How does a small helical protein grip a surface that is partly greasy and partly charged? The target, an ATPase, offers a hydrophobic patch beside acidic side chains and exposed backbone. A binder must cover the nonpolar atoms while giving the polar ones partners that make up for the water they lose. Every structure here is a prediction, and every statement about binding is inferred from those structures, with nothing measured.

The target sequence is: MKQRSQSERVRPARWSPFAVEPIHNRYRQPDKAPAASCCPVCGAVYLKGRWLWRSPPPGATSLICSACQRAADQMPAARIHLSGDFEAAHREEILTLARHREADLRADHPMERIMAVESTSSGTDILTTGFHLARDIGHAIHHAFHGHLTFDYGNAETELHVKWSR

The starting design, an 86-residue minibinder, is: SRAEELKREMERVFREYLPRVEEAARRGDVEEAERLYREAKAELKALMFQALIEANNMAKDEIRELFRIYVSYLNSLRRARRRAKQ

The predicted pose of the binder on its target:
Amino acid sequence: MKQRSQSERVRPARWSPFAVEPIHNRYRQPDKAPAASCCPVCGAVYLKGRWLWRSPPPGATSLICSACQRAADQMPAARIHLSGDFEAAHREEILTLARHREADLRADHPMERIMAVESTSSGTDILTTGFHLARDIGHAIHHAFHGHLTFDYGNAETELHVKWSR
Amino acid sequence: SRAEELKREMERVFREYLPRVEEAARRGDVEEAERLYREAKAELKALMFQALIEANNMAKDEIRELFRIYVSYLNSLRRARRRAKQ
Repeated sequence: MKQRSQSERVRPARWSPFAVEPIHNRYRQPDKAPAASCCPVCGAVYLKGRWLWRSPPPGATSLICSACQRAADQMPAARIHLSGDFEAAHREEILTLARHREADLRADHPMERIMAVESTSSGTDILTTGFHLARDIGHAIHHAFHGHLTFDYGNAETELHVKWSR
Repeated sequence: SRAEELKREMERVFREYLPRVEEAARRGDVEEAERLYREAKAELKALMFQALIEANNMAKDEIRELFRIYVSYLNSLRRARRRAKQ
């Protein structure tokens, strides 16, 4: 189907079924994002270089946001690995704290989300769409429960790998 | 509706591939599980991309539901593939 150029017309050029597994940097904001865009998945609006929770202005085009692209491609920006006997015994309390931090940060930073929480043989992984959330969660857990916290600013599949154990 | 058609197509892909990924995983056939996962992901991604192309012809709630289903199916397939490596 051929579509005409309109302010509501969307071609998410960076997200294609023909792409090979994406490298991490393709989730950066496009060099020439339209002046106003709205994510058709989550509803966040891109204005003046920022994603915001607001009503789309008249004439906003559709552009899938980086958080939804990462979720769709299963390419998190950060991984938080939680391990240890204390973690195992207090997992639900720790995850509740993580969700509270997500809720607080997401209000002003729409691209920062938890995209998955997964049990592993050694503990729990929290995967996020933004590294600021992962760092904030790591610090919050360490503040509340102490333990050993490290941050590895990575090179591989993620921008940040947070490890916490107790 | 168009959203329902896309939901049915996503479900068809999921039902076709999930047992095959699980079978490869049970055999420990990591390469086959990975191949099947990539094929399923490509088909599901094409359907989700089609939904985004047609977004102006669907309610926002319908697009959000399609995305939720798409991600849910991918998560299930990824978990099944991961079992091949255990």

The binder's second helix lays Met48, Phe49 and Leu52 against the target's Trp15, while its Lys41 and Lys45 reach the target's Asp73. From the third helix, Phe67 rests on the target's Val41, Cys68, Ala71 and Ala72, and Arg78 and Arg82 form salt bridges with the target's Glu118.

What happens when L47I, K60P, D61E and Y70F are made together? Predicted binding is improved, and this variant becomes the running best. Of these positions, only 70, in the third helix, steadily touches the target. Tyrosine packs on the target's Ala72 and hydrogen-bonds to its backbone, whereas phenylalanine keeps just the packing. That bond therefore seems dispensable, although no single replacement can take the credit.

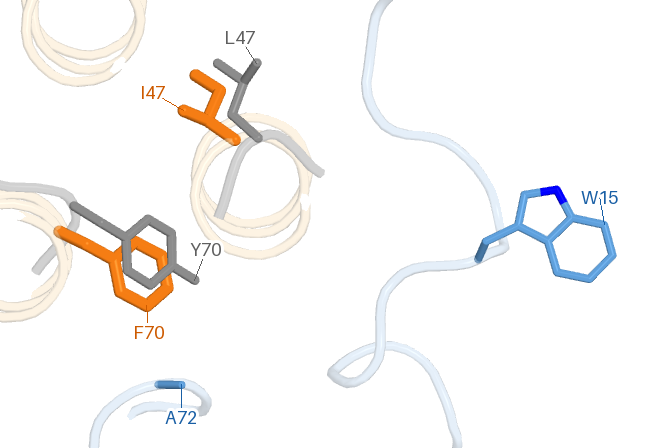
Y70F and L47I near the target's Trp15 and Ala72, with old side chains gray, new ones orange and target residues blue. Only one of the repeated predictions is pictured each time, with dashes for its possible hydrogen bonds; the discussion ignores those that don't recur across predictions.

How does the running best take K45F, F49M, I63M and F67G? The result is a large predicted loss, with no reliable placement of the binder. Phenylalanine cannot reproduce Lys45's salt bridge to the target's Asp73, and glycine has no side chain to fill Phe67's hydrophobic seat. Either could matter, as could changing Phe49, which lies on the target's Trp15 and Pro17. Ile63 only grazes the target.

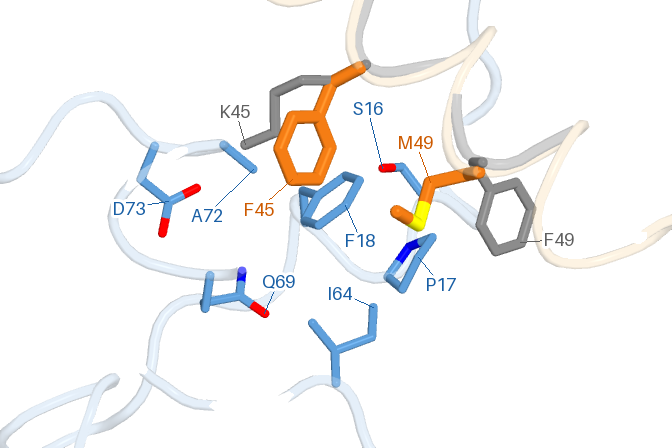
K45F and F49M laid onto the earlier pose, near target residues including Pro17, Ile64 and Asp73.

What about K45L, A46W, Q50K and R64L? These are expected to hurt badly, and the docking is again uncertain. The binder's Ala46 and Gln50 have no steady target contact beforehand, and Arg64 merely brushes the target's Val41 and Cys42. As in the previous variant, a nonpolar residue replaces the lysine paired with the target's Asp73, which suggests that this charge matters without proving it.

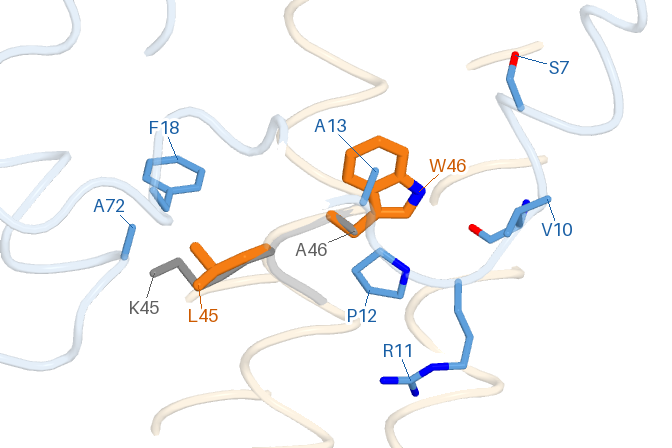
A46W and K45L laid onto the earlier pose, near target residues including Val10, Pro12 and Phe18.

What do E5K and L74F do? Predicted binding is sharply reduced, and no trustworthy pose emerges. Glu5, in the first helix, has no steady partner on the target, whereas Leu74, in the third, lies against the target's Gln74. A rigid aromatic ring may fit poorly there, though the distant charge reversal cannot be excluded.

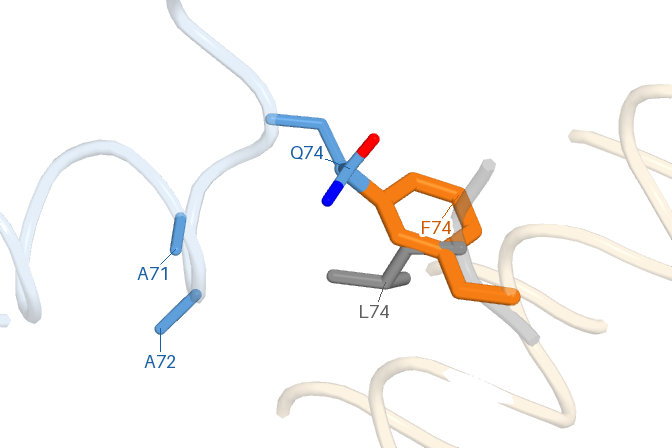
L74F beside the target's Ala71, Ala72 and Gln74.

What does one added hydroxyl do, in F67Y? It is predicted to be strongly deleterious, leaving the binder without a dependable pose. Phe67 sits among the target's Val41, Cys68, Ala71 and Ala72, all small and largely nonpolar. A hydroxyl needs extra room and is costly to take out of water, so this seat probably suits the plain ring better.

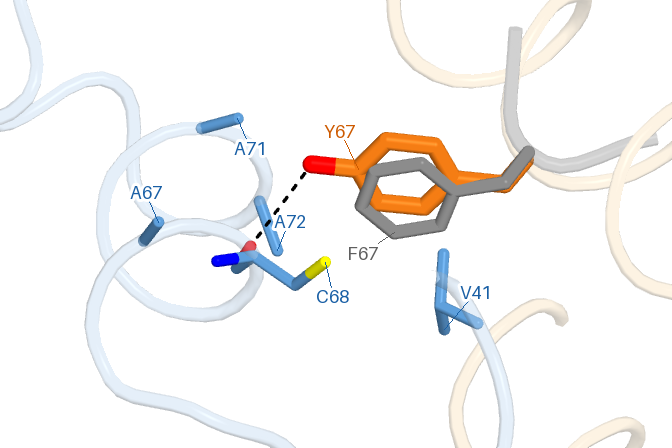
F67Y among the target's Val41, Ala67, Cys68, Ala71 and Ala72.

What follows from R79Q, further along the binder's third helix? It brings a predicted gain and is carried forward. The binder's Arg79 packs against the target's Glu118 without forming a salt bridge, and glutamine has no steady contact at this stage. The contacts do not explain the gain, though a smaller, neutral residue might ease crowding beside the binder's Arg78 and Arg82.

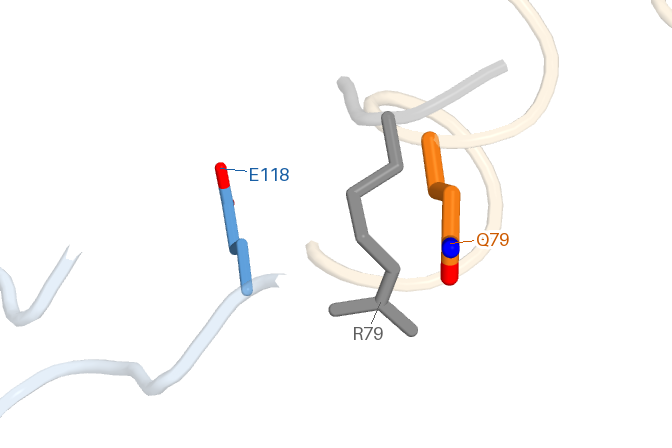
R79Q near the target's Glu118.

And what of those neighbors, with R78K and R82E? A large predicted loss follows. Lysine keeps the salt bridge to the target's Glu118 but lacks Arg78's hydrogen bond to the target's Gln74. Glu82 loses its bridge and brings negative charge toward an acidic strand. New contacts from the binder's Tyr37 and Phe49 apparently do not compensate.

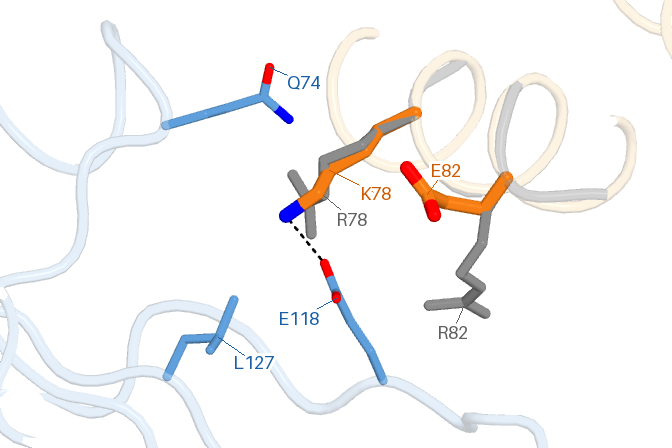
R78K and R82E near the target's Gln74, Glu118 and Leu127, with the old binder laid onto the new pose.

How do F49S and A55R fare? They are expected to help, and both join the running best. By now Phe49 has no steady target contact, and neither does the serine replacing it. In the loop after the second helix, Arg55 reaches where alanine cannot, packing on the target's Pro40 and hydrogen-bonding to its Ser62. The binder also shifts, letting its Asn75 bond to the backbone of the target's Met115. Arginine's reach is a plausible cause, but the serine may contribute.

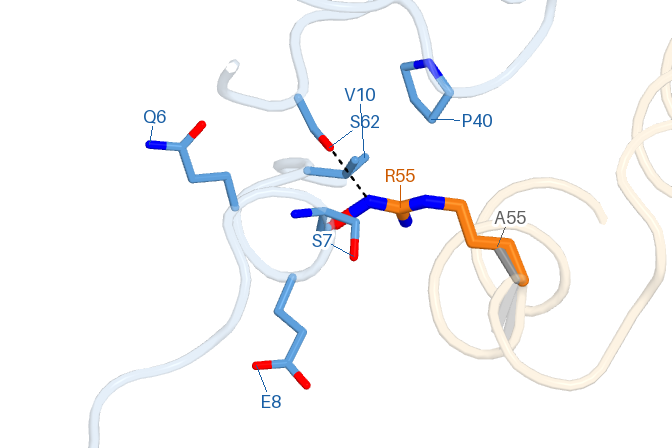
A55R near target residues including Val10, Pro40 and Ser62, with the old binder laid onto the new pose.

What if Q79R is paired with R82W? Predicted binding is reduced. In the running best, Gln79 now hydrogen-bonds to the backbone of the target's Ser119, and arginine trades that bond for packing on Glu118. The binder's Arg82, despite lying near the target's like-charged Arg79, bridges to the target's Glu118 and Asp125, while tryptophan finds no steady partner. Both replacements give up polar pairings, which probably explains the loss.

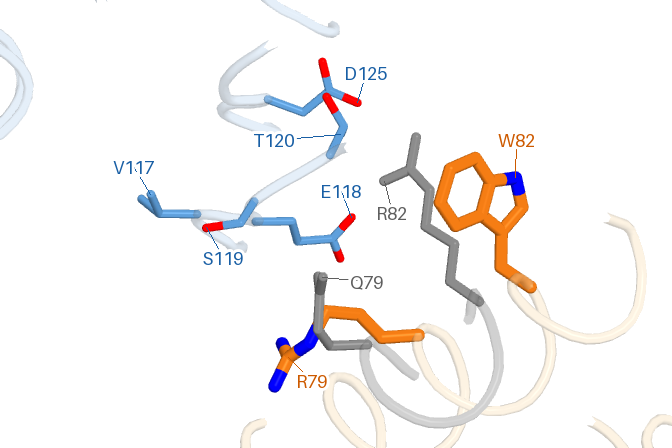
R82W and Q79R near target residues including Glu118, Ser119 and Asp125.

Does M58F, in the binder's loop, make a difference? It is predicted to be roughly neutral and is not kept. Neither side chain steadily touches the target. The pose shifts, with contacts gained by the binder's Lys45 and Arg78 and packing lost by its Lys41, and these changes seem to balance.

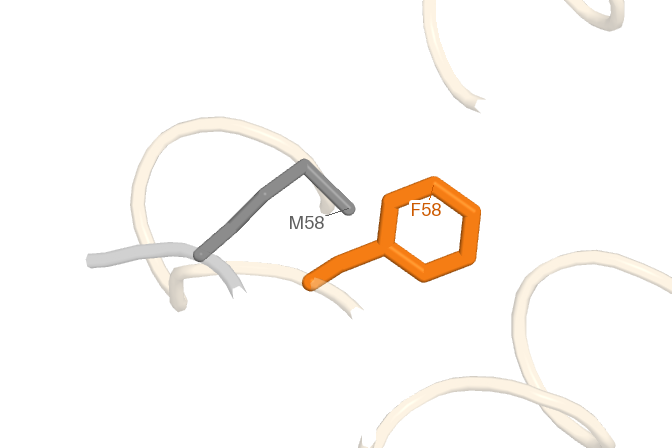
M58F, with no target residue close enough to draw.

What comes of adding a charge to the third helix with S76K? Predicted binding is essentially unchanged, so the serine stays. Neither residue has a steady target contact, and a charge without a partner presumably offers little.

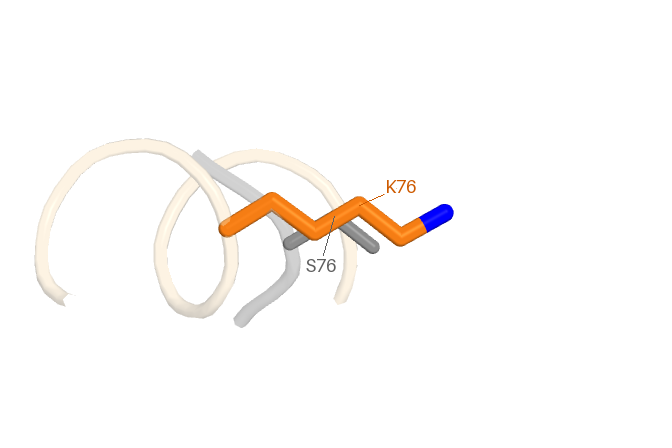
S76K, with no target residue close enough to draw.

How does R55M combine with F67Y? The pair gives a large predicted loss. Met55 packs on the target's Val10, Pro12 and Pro40 but cannot keep the hydrogen bond to Ser62. In a shifted pose, Tyr67 bonds to the backbone of the target's Cys68 yet no longer rests on Ala71 and Ala72. This fits the earlier result for tyrosine alone and suggests that a new hydrogen bond need not repay lost packing.

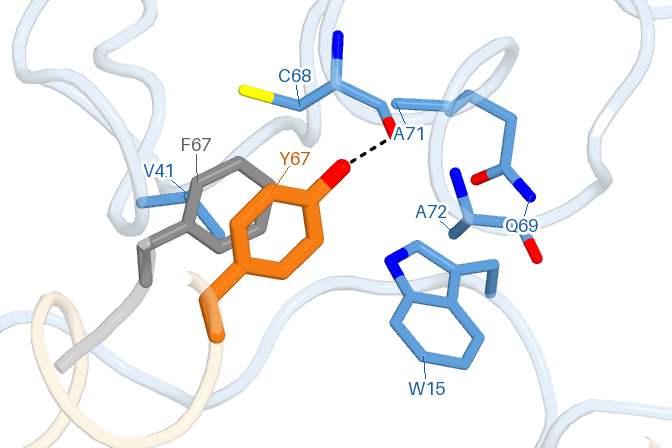
F67Y near target residues including Val41, Cys68, Ala71 and Ala72.

Suppose N56D and N75D accompany R55M and F67Y? This set is expected to hurt greatly, and the binder docks differently. Met55 only skims the target's Pro40 and Ile64, Tyr67 again misses both alanines, and position 56 remains without a steady partner. Asp75 loses Asn75's hydrogen bonds to the target's Gln74 and Met115 backbone. Aspartate lacks asparagine's hydrogen-bond donor, which may matter, but its share of the loss is unknown.

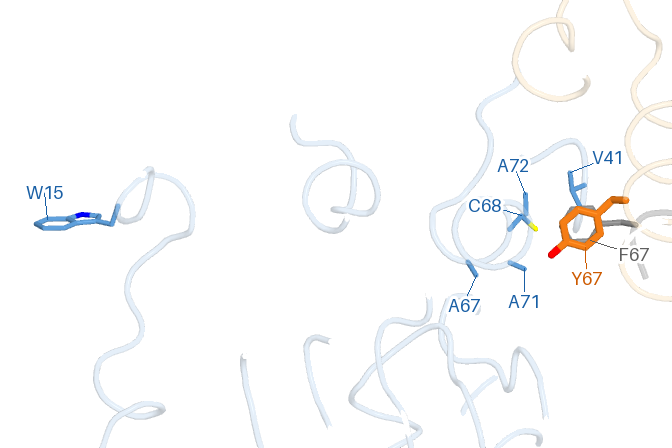
F67Y near target residues including Trp15, Val41, Cys68 and Ala71.

Where do Y37K, S49F, R55H and Q79Y lead? They are predicted to be strongly deleterious. His55 preserves the contacts with the target's Pro40 and Ser62, and Phe49 finds no steady partner. Lys37 loses tyrosine's light touch on the target's Gln74, while Tyr79 exchanges the Ser119 backbone bond for packing on Glu118. As the pose shifts, the binder's Lys41 leaves the target's Asp73 for Gln74, and its Arg78 loses its bond to Gln74. The damage may lie in this rearranged polar network.

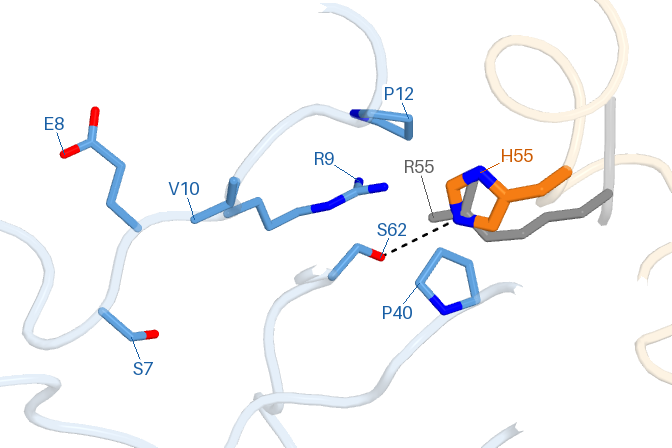
R55H near target residues including Val10, Pro40 and Ser62.

What is the effect of N75Y with R78V? Predicted binding is greatly reduced. Tyr75 packs on the target's Ala116 and Glu118, and Val78 on its Gln74, but the hydrogen bonds and salt bridge of the old side chains disappear. The pose shifts, and although the binder's Gln79 gains a bond to Glu118, its Arg82 loses the target's Asp125. Packing appears to be a poor substitute for polar pairing here.

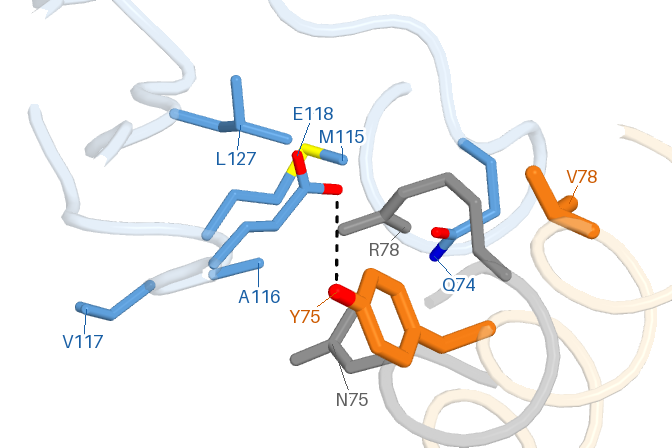
N75Y and R78V near target residues including Gln74, Met115, Ala116 and Glu118.

The best design overall carries L47I, F49S, A55R, K60P, D61E, Y70F and R79Q. Its interface is confidently modelled, and its predicted binding is far better than the start's.

Its sequence is: SRAEELKREMERVFREYLPRVEEAARRGDVEEAERLYREAKAELKAIMSQALIERNNMAPEEIRELFRIFVSYLNSLRQARRRAKQ

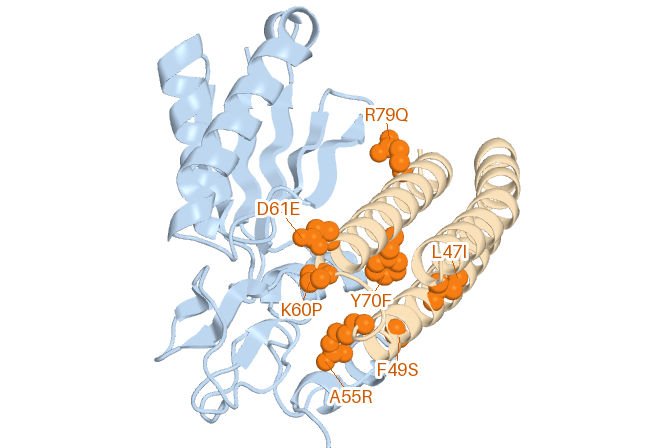
The final complex, with the target pale blue, the binder pale orange and the side chains that differ from the start as orange spheres.

So what does this target want? The predictions favor a snug hydrophobic center, with the binder's Phe67 on the target's Val41, Cys68, Ala71 and Ala72. Nonpolar Leu52, Phe70, Val71 and Leu74 extend that surface from the target's Trp15 to its Gln74. Around it they favor matched polar groups: Lys41 and Lys45 at the target's Asp73, Arg78 at its Gln74 and Glu118, and Arg82 at its Glu118 and Asp125. Neutral amides suit binder positions 75 and 79, which meet the target's backbone at Met115 and Ser119, and Arg55 reaches the target's Pro40 and Ser62.

The clearest thing to avoid is tyrosine at position 67. Combined replacements also argue against nonpolar residues at 45 or 78, acids at 75 or 82, and aromatic rings at 74, 75, 79 or 82, though none of these is tested alone.